Mutations in a nanobody designed against an AsnC family transcriptional regulator

The target was an AsnC family transcriptional regulator from Pseudomonadota.

Target sequence: MTFIVMVELERERIDQLDAFRRIVRKEVQVQQCYYVTGEADFTLICTARNMADFEALTQRLFFENANVRRFRTSVVMDRAKVGLSVSTEEE

Starting nanobody, numbered sequentially along the chain: QVQLQESGGGLVQAGGSLRLSCAASGSTDFINFMGWYRQAPGKQREFVAISLDGVPFYAGSVKGRFTISRDNAKNTVYLQMNSLEPEDTAVYYCNVWAGPKRYWGQGTQVTVSA

Structure prediction before any mutation:
């Protein structure tokens, strides 16, 4: 199962952003993590075997983290296209 | 703080139906996860159904028989349980994710007699 998680932090100083990045980098179930503009601070792409496994992930990353103000989860229903490449050809 | 009020449990014969309700009140910050879990005697608590941002997900054992629905205006989630089997006998727990916290209801007993 694939999940998109939008995370909002309580405190956003550089050291606190870096602390969140360190937690996420240790977590193998977080496939991607983006520092974003808008209402959320980070957007994560997470994977889990099932819903129970995803719940355990949210416990480690969010519910046990005092600096997480809130998070919003979307389940990926279909991976219609996946890629991050940017063309460098200007033809 | 969030308070959860569960209702709708009880005793029913096999093949029967029940509808569970869970109303969330208090500090109902951005609730996008509401769901139902159950625990049978001697077993671990297991996933039954969730409404995640209005999209339903079901355990394989209840798919096609149970329907989760949500009334966002009332912050209430429902579980319609049809074609009940004795194996569905358990305490059913409401679960809600609100802000930085996960909330659990007190549980409601569902008993399905043969």
């Amino acid at each position: 199962m694939t999940f998109i998680v939008m995370v909002e932090l309580e405190r956003e100083r550089i050291d606190q952003l870096d602390a969140f990045r360190r937690i996420v980098r240790k977590e193998v179930q977080v496939q991607q993590c983006y520092y974003v503009t808008g209402e959320a601070d980070f957007t994560l792409i997470c994977t889990a075997r099932n819903m129970a496994d995803f719940e355990a992930l949210t416990q480690r990353l969010f519910f046990e983290n005092a600096n997480v103000r809130r998070f919003r989860t979307s389940v990926v229903m279909d991976r219609a296209k996946v890629g991050l490449s940017v063309s460098t050809e200007e033809e | 703080q969030v308070q959860l009020q569960e209702s709708g449990g009880g005793l029913v014969q096999a093949g029967g139906s029940l509808r569970l309700s869970c109303a969330a009140s208090g500090s109902t910050d951005f609730i996008n996860f509401m769901g139902w879990y159950r625990q049978a005697p001697g077993k671990q608590r297991e996933f039954v159904a969730i409404s995640l941002d209005g999209v339903p997900f079901y355990a394989g054992s209840v798919k096609g028989r149970f329907t989760i629905s949500r009334d966002n205006a009332k912050n209430t989630v429902y579980l319609q349980m049809n074609s009940l089997e004795p194996e569905d006998t358990a305490v059913y727990y409401c679960n809600v994710w609100a802000g930085p916290k996960r909330y659990w209801g007190q549980g409601t007993q569902v008993t399905v007699s043969a």

All structures and binding effects below were computed, and no binder was made or tested.

(1) After P100->A and R102->K, both in CDR3, the binder showed a large predicted gain in affinity over the starting design. P100 had only grazed target F63, V68 and R69, whereas alanine packed against V68, perhaps because the loop was freed from the proline ring. R102 had hydrogen-bonded to target T58 and the E55 backbone; lysine bonded to Q59 instead and still lay against F63. In CDR2, binder L52 gained contacts with target F3 and M51. This candidate became the current lead.

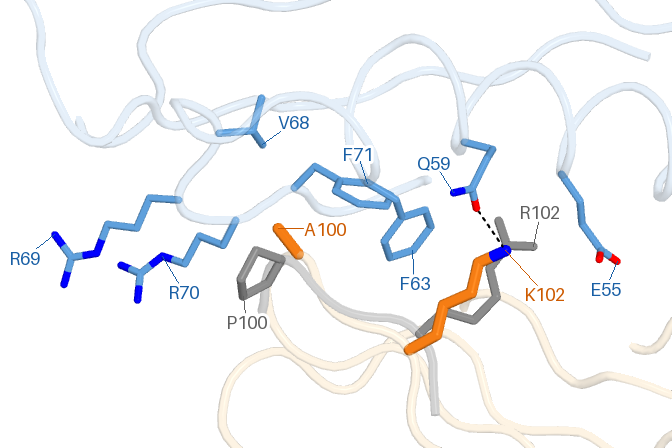
R102->K and P100->A near target E55, Q59, F63 and V68, with old side chains in gray, new ones in orange and target residues in blue. Here and below, any dashes link polar atoms that lie close in one sampled model; some don't hold up in repeat predictions, and the text doesn't count them.

(2) The CDR2 mutations L52->N and D53->Y lowered predicted affinity. L52 had filled a largely hydrophobic patch formed by target F3, M51, F54, T73 and V75. Asparagine hydrogen-bonded to the backbone of T73 and V75 but packed only on V75. Tyrosine rested against target R72 without the salt bridge that D53 had made. The new hydrogen bonds apparently did not make up for what was lost, and the lead was kept.

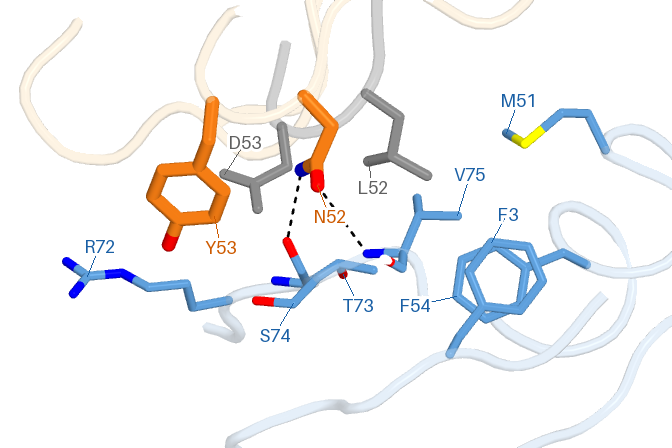
L52->N and D53->Y beside target F3, M51, F54, R72, T73 and V75.

(3) The modelled grip of the I50->L, L52->I, G99->Y variant was much looser than that of the current lead. Position 50 packed on target M51 with either side chain. Isoleucine at 52 retained target M51 and V75 but lost F3, F54 and T73, suggesting that branching next to the backbone suited this patch poorly. Tyrosine packed on target R70, which G99 had only brushed, but it also put bulk into CDR3 and may have shared in the loss. The mutations were discarded.

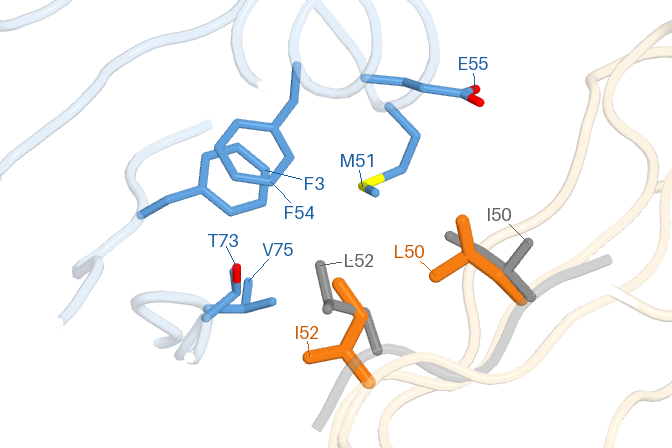
L52->I and I50->L with target F3, M51, F54, T73 and V75.

(4) After N32->Y, F57->G and A100->I, the binder showed a large predicted loss in affinity relative to the current lead. The candidate could not be placed reliably on the target, so its contacts were unknown. In the lead, N32 of CDR1 bonded to the target T73 backbone, F57 covered target M1, M51 and V75, and A100 met target V68. Removing the ring at 57 or crowding either of the other sites could have been responsible. None was retained.

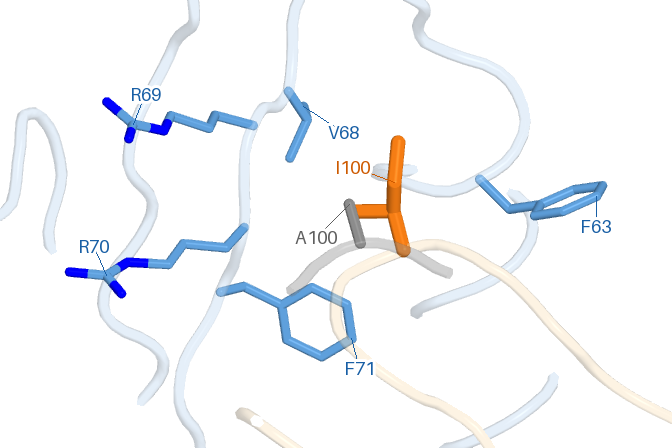
A100->I near target F63, V68 and R69.

(5) Introducing F30->K, N32->Q and D53->H sharply lowered predicted affinity. F30 had packed on target R70, whereas lysine brought a positive charge close to target R69, a likely source of repulsion. Glutamine kept the bond to the target T73 backbone and added contacts with F71, while histidine traded the salt bridge with target R72 for a bond to the T73 backbone. Binder L52 also lost target F3, M51 and T73, which may have outweighed the extra polar contacts. The lead was unchanged.

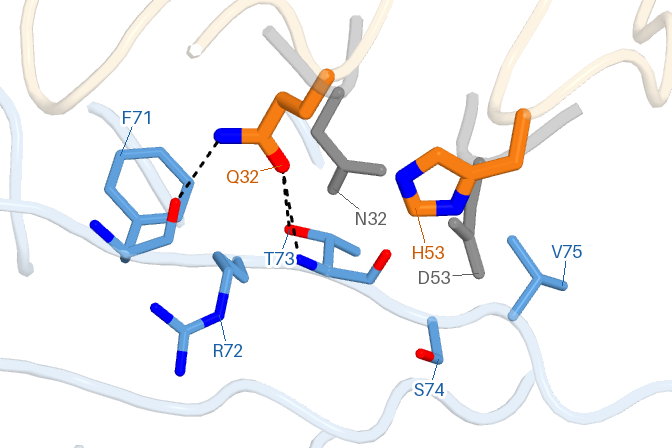
N32->Q and D53->H along target F71, R72 and T73.

(6) The G99->N, K102->Y variant was predicted to hold the target far more loosely than the current lead. No dependable bound structure emerged. G99 had lain beside target R69, R70 and F71, where there may be little room for a side chain. K102 had both bonded to target Q59 and packed on F63, a pairing that a rigid ring might not reproduce. Both mutations were dropped.

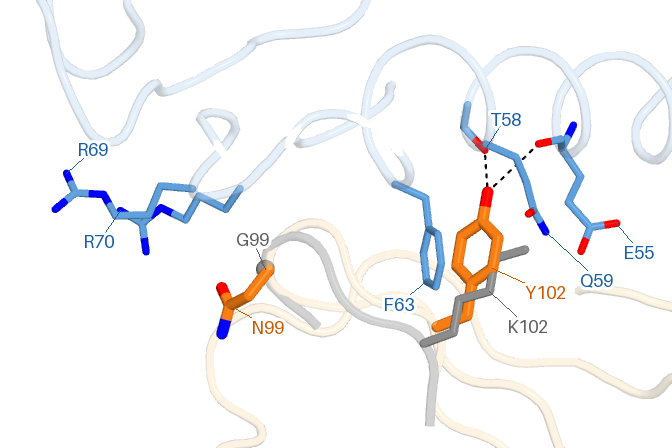
K102->Y and G99->N near target Q59, F63, R69 and R70.

(7) After F30->V and N32->D, the binder showed a predicted gain in affinity over the current lead. The packing contact of position 30 moved from target R70 to R72. Aspartate kept asparagine's bond to the target T73 backbone and also packed and formed a salt bridge with R72, which binder D53 ceased to bridge. Binder D29 gained a salt bridge with target R70. Acidic groups in CDR1 thus appeared to complement this arginine-rich strand, and the candidate became the current lead.

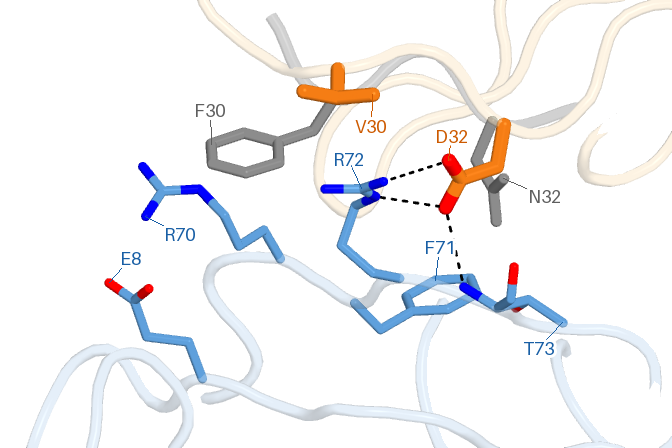
N32->D and F30->V facing target R70, R72 and T73.

(8) The effect of D32->L and A100->P was a steep fall in predicted affinity. The modelled complex was too uncertain to show new contacts. Leucine could reproduce neither the salt bridge to target R72 nor a side-chain bond to the T73 backbone. Proline replaced the alanine that had packed on target V68, undoing part of candidate 1. Either change could have mattered, and the lead was kept.

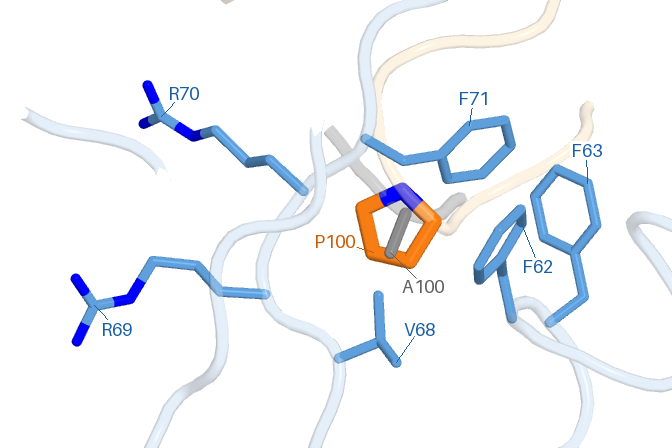
A100->P near target F63, V68 and R69.

(9) The V30->I, D32->W, I50->V variant had a tighter predicted grip than the current lead. Positions 30 and 50 kept their packing on target R72 and M51, respectively. Tryptophan gave up aspartate's salt bridge and its bond to the target T73 backbone, but spread across F71, R72 and T73 and bonded to the F71 backbone. Binder Y37, F47 and W97 gained packing on target E55, M51 and F54, respectively. The broad indole ring may have more than repaid the lost charge pair, although its share was not isolated. All three mutations passed into the current lead.

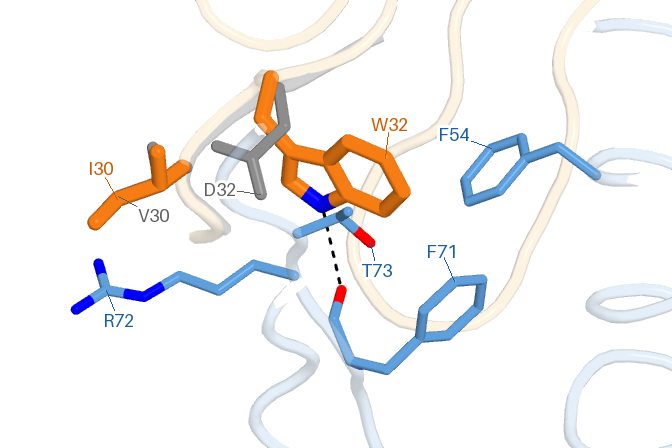
D32->W and V30->I against target F71, R72 and T73.

(10) After D53->G and V55->I, the binder showed a predicted loss in affinity relative to the current lead. D53, which by then packed on target S74, gave way to a glycine with no persistent target contact. Isoleucine touched the same target residues as valine, V75 and M77. The lost contact or a more flexible CDR2 could account for the result, and neither mutation was carried forward.

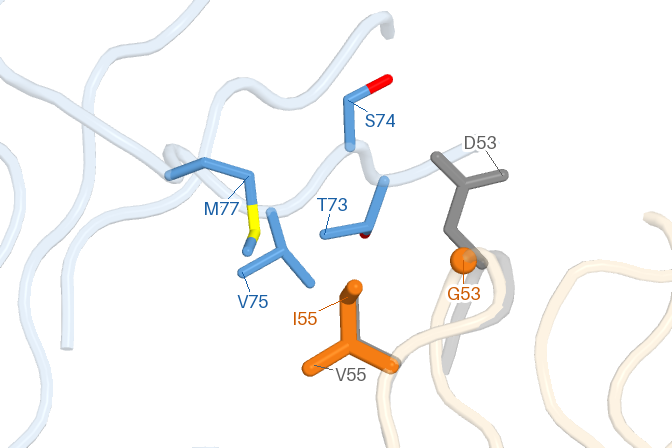
V55->I and D53->G beside target S74, V75 and M77.

(11) Together, I30->W and W32->N reduced predicted affinity. Tryptophan at 30 extended that position's packing from target R72 to R70 and F71. Asparagine at 32, however, bonded only to the target T73 backbone, giving up the ring's packing and its bond to F71. Binder Y37 and W97 also lost packing on target E55 and F54, respectively. Tryptophan therefore seemed more useful at 32 than at 30, and the lead stood.

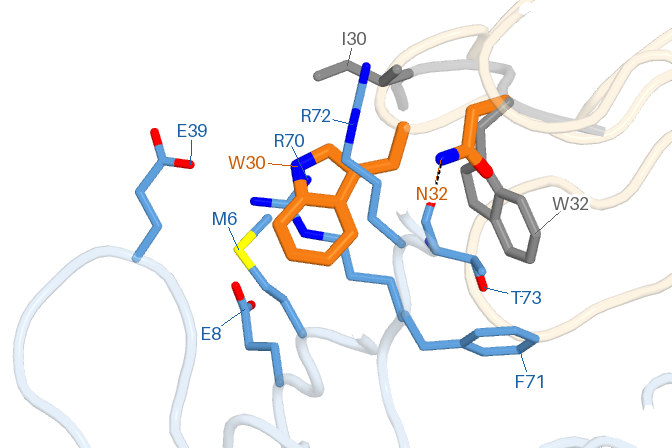
I30->W and W32->N along target R70, F71, R72 and T73.

(12) The computed grip of the I30->V, L52->F, F57->R variant was far looser than that of the current lead. Its position on the target was unresolved. Valine at 30 had been accommodated in candidate 7, so the CDR2 mutations were the likelier causes. Phenylalanine may have overfilled the site of L52 among target F3, M51 and F54, while arginine put a charge where F57 had covered nonpolar target M1, M51 and V75. The candidate was set aside.

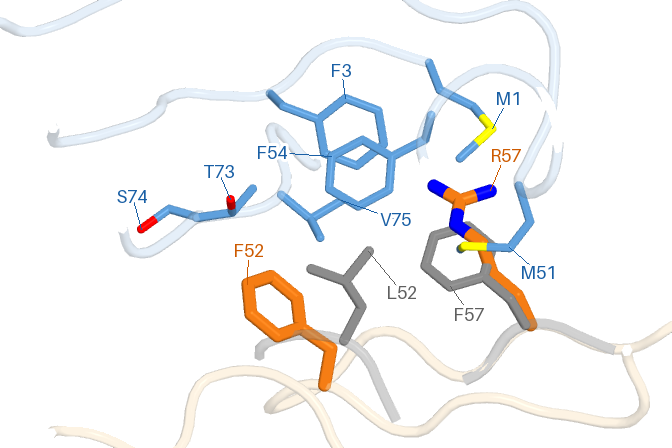
L52->F and F57->R, overlaid on the earlier design's pose, with target M1, F3, M51, F54 and V75.

(13) After L52->I, K101->L and K102->E, the binder showed a large predicted loss in affinity relative to the current lead. No trustworthy pose was obtained. Isoleucine at 52 had already covered less of the hydrophobic patch in candidate 3, and K101 had only skimmed target F63. Glutamate replaced the lysine that engaged target Q59 and F63, and might have been repelled by nearby target E55. The lead remained as it was.

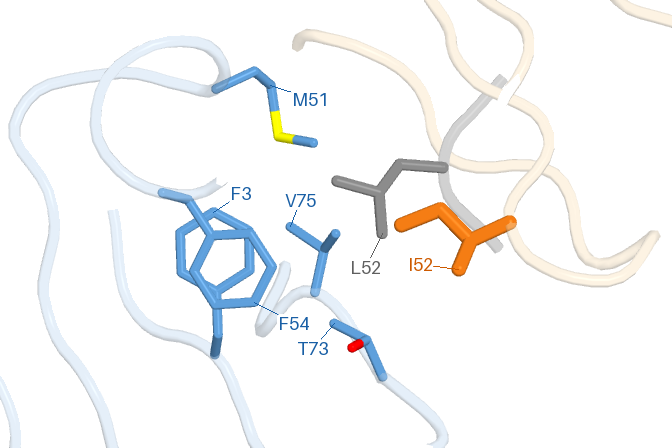
L52->I among target F3, M51, F54, T73 and V75.

(14) Combining W32->Y with A100->L greatly weakened predicted binding. The arrangement of this complex was also uncertain. Tyrosine may not have matched tryptophan's coverage of target F71, R72 and T73 or its backbone bond, and leucine may have been too large for alanine's place against target V68. As in candidate 4, tyrosine at 32 came with a larger residue at 100, so their effects could not be separated. Neither was adopted.

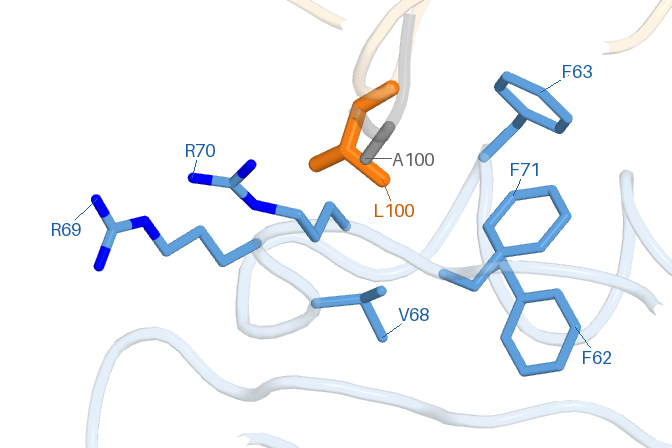
A100->L near target F62, F63 and V68.

(15) The L52->N, G99->P variant was modelled as gripping much more loosely than the current lead. It had no well-defined binding position. Asparagine again put a polar group in place of the leucine that spanned target F3, M51, F54, T73 and V75. In the lead, G99 made a backbone-to-backbone hydrogen bond with target F71, which proline, being rigid and lacking an amide hydrogen, could have disrupted. The lead was retained.

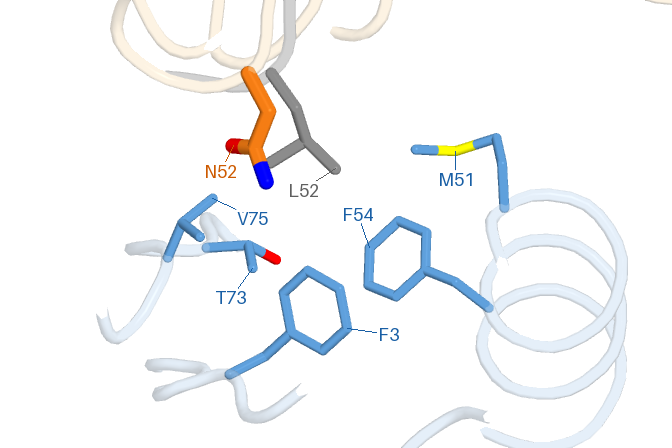
L52->N, overlaid on the earlier design's pose, with target F3, M51, F54, T73 and V75.

(16) After D29->Q, W32->Q and V50->P, the binder showed a large predicted loss in affinity relative to the current lead. At 29, the salt bridge with target R70 became a hydrogen bond. Glutamine at 32 packed on target R72 and T73 and bonded to the T73 backbone, but lost F71. Proline still met target M51, though it may have distorted the binder's strand. Binder L52 and W97 both lost target F54, suggesting poorer hydrophobic packing. The mutations were not kept.

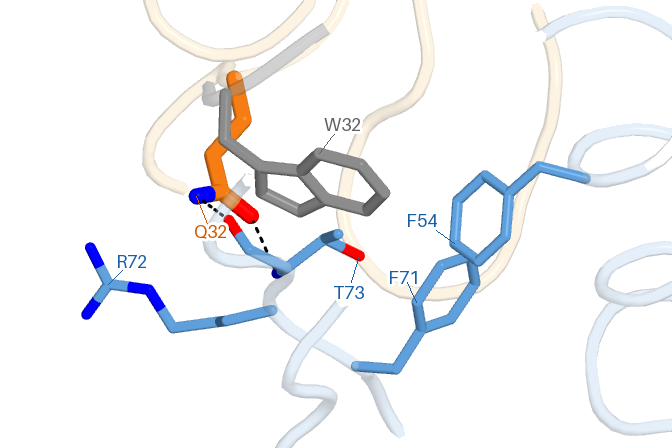
W32->Q beside target F54, F71, R72 and T73.

(17) The mutations F57->Y and A100->G lowered predicted affinity substantially. Tyrosine packed on target M1, M51 and V75, just as phenylalanine had. Glycine exchanged alanine's packing on target V68 for a backbone-to-backbone bond with target R69. Binder D53 and K102 gained salt bridges with target R72 and E55, respectively, while binder V55 lost target V75. These contacts did not readily explain so large a drop, although a hydroxyl in a nonpolar site or a looser CDR3 may have contributed. The lead was unchanged.

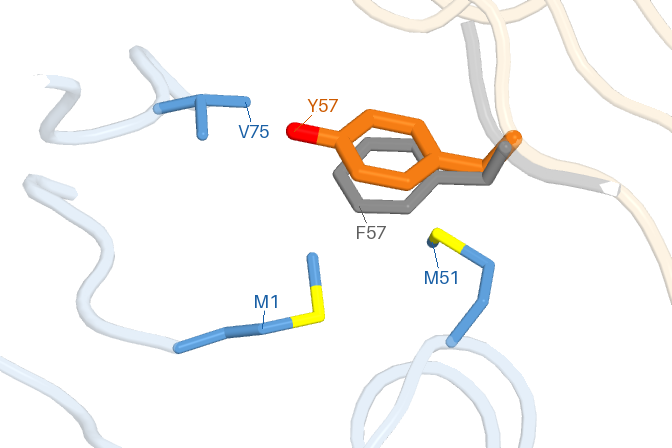
F57->Y against target M1, M51 and V75.

Candidate 9 was the best design overall. It carried F30->I, N32->W, I50->V, P100->A and R102->K relative to the start, with a confidently modelled interface and much higher predicted affinity.

Final sequence: QVQLQESGGGLVQAGGSLRLSCAASGSTDIIWFMGWYRQAPGKQREFVAVSLDGVPFYAGSVKGRFTISRDNAKNTVYLQMNSLEPEDTAVYYCNVWAGAKKYWGQGTQVTVSA

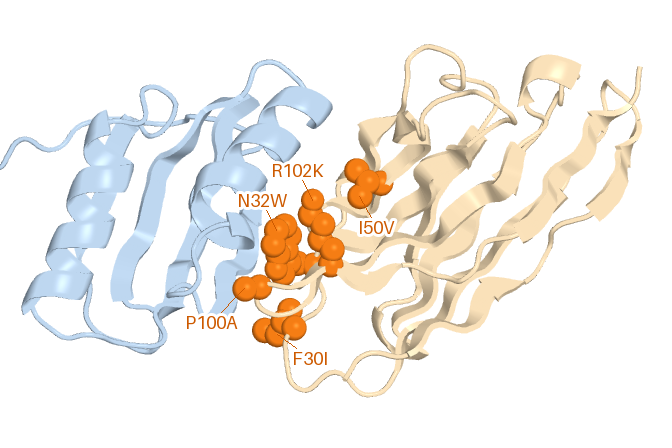
The whole final complex, with the target in pale blue, the binder in pale orange and side chains that differ from the start as orange spheres.

Because mutations always came in groups, the preferences at single positions remain inferences. The predictions favored nonpolar coverage of the target surface around F3, M51, F54 and V75, with binder L52 at its center, F57 extending to target M1, and V50 and V55 alongside. Binder W97 covered target F54, T58, F63 and F71, and framework residues Y37 and F47 met target E55 and M51, but these three were never varied.

Along the target strand from R69 to S74, the predictions favored an acidic binder residue at 29 facing R70, an aliphatic one at 30 against R72, tryptophan at 32 across F71 to T73, and retention of D53 beside S74. Aspartate at 32 offered a charged alternative. In CDR3 they favored glycine at 99 against the target F71 backbone, alanine at 100 against target V68, and lysine at 102 reaching target Q59 and F63.

The predictions argued against a positive charge near target R69, a negative one at binder position 102, and polar or reshaped side chains at 52. Every candidate that replaced binder L52, F57, G99, A100 or K102 was predicted to bind more weakly, and new hydrogen bonds or salt bridges did not rescue those that gave up hydrophobic packing around target M51, F54 and V75.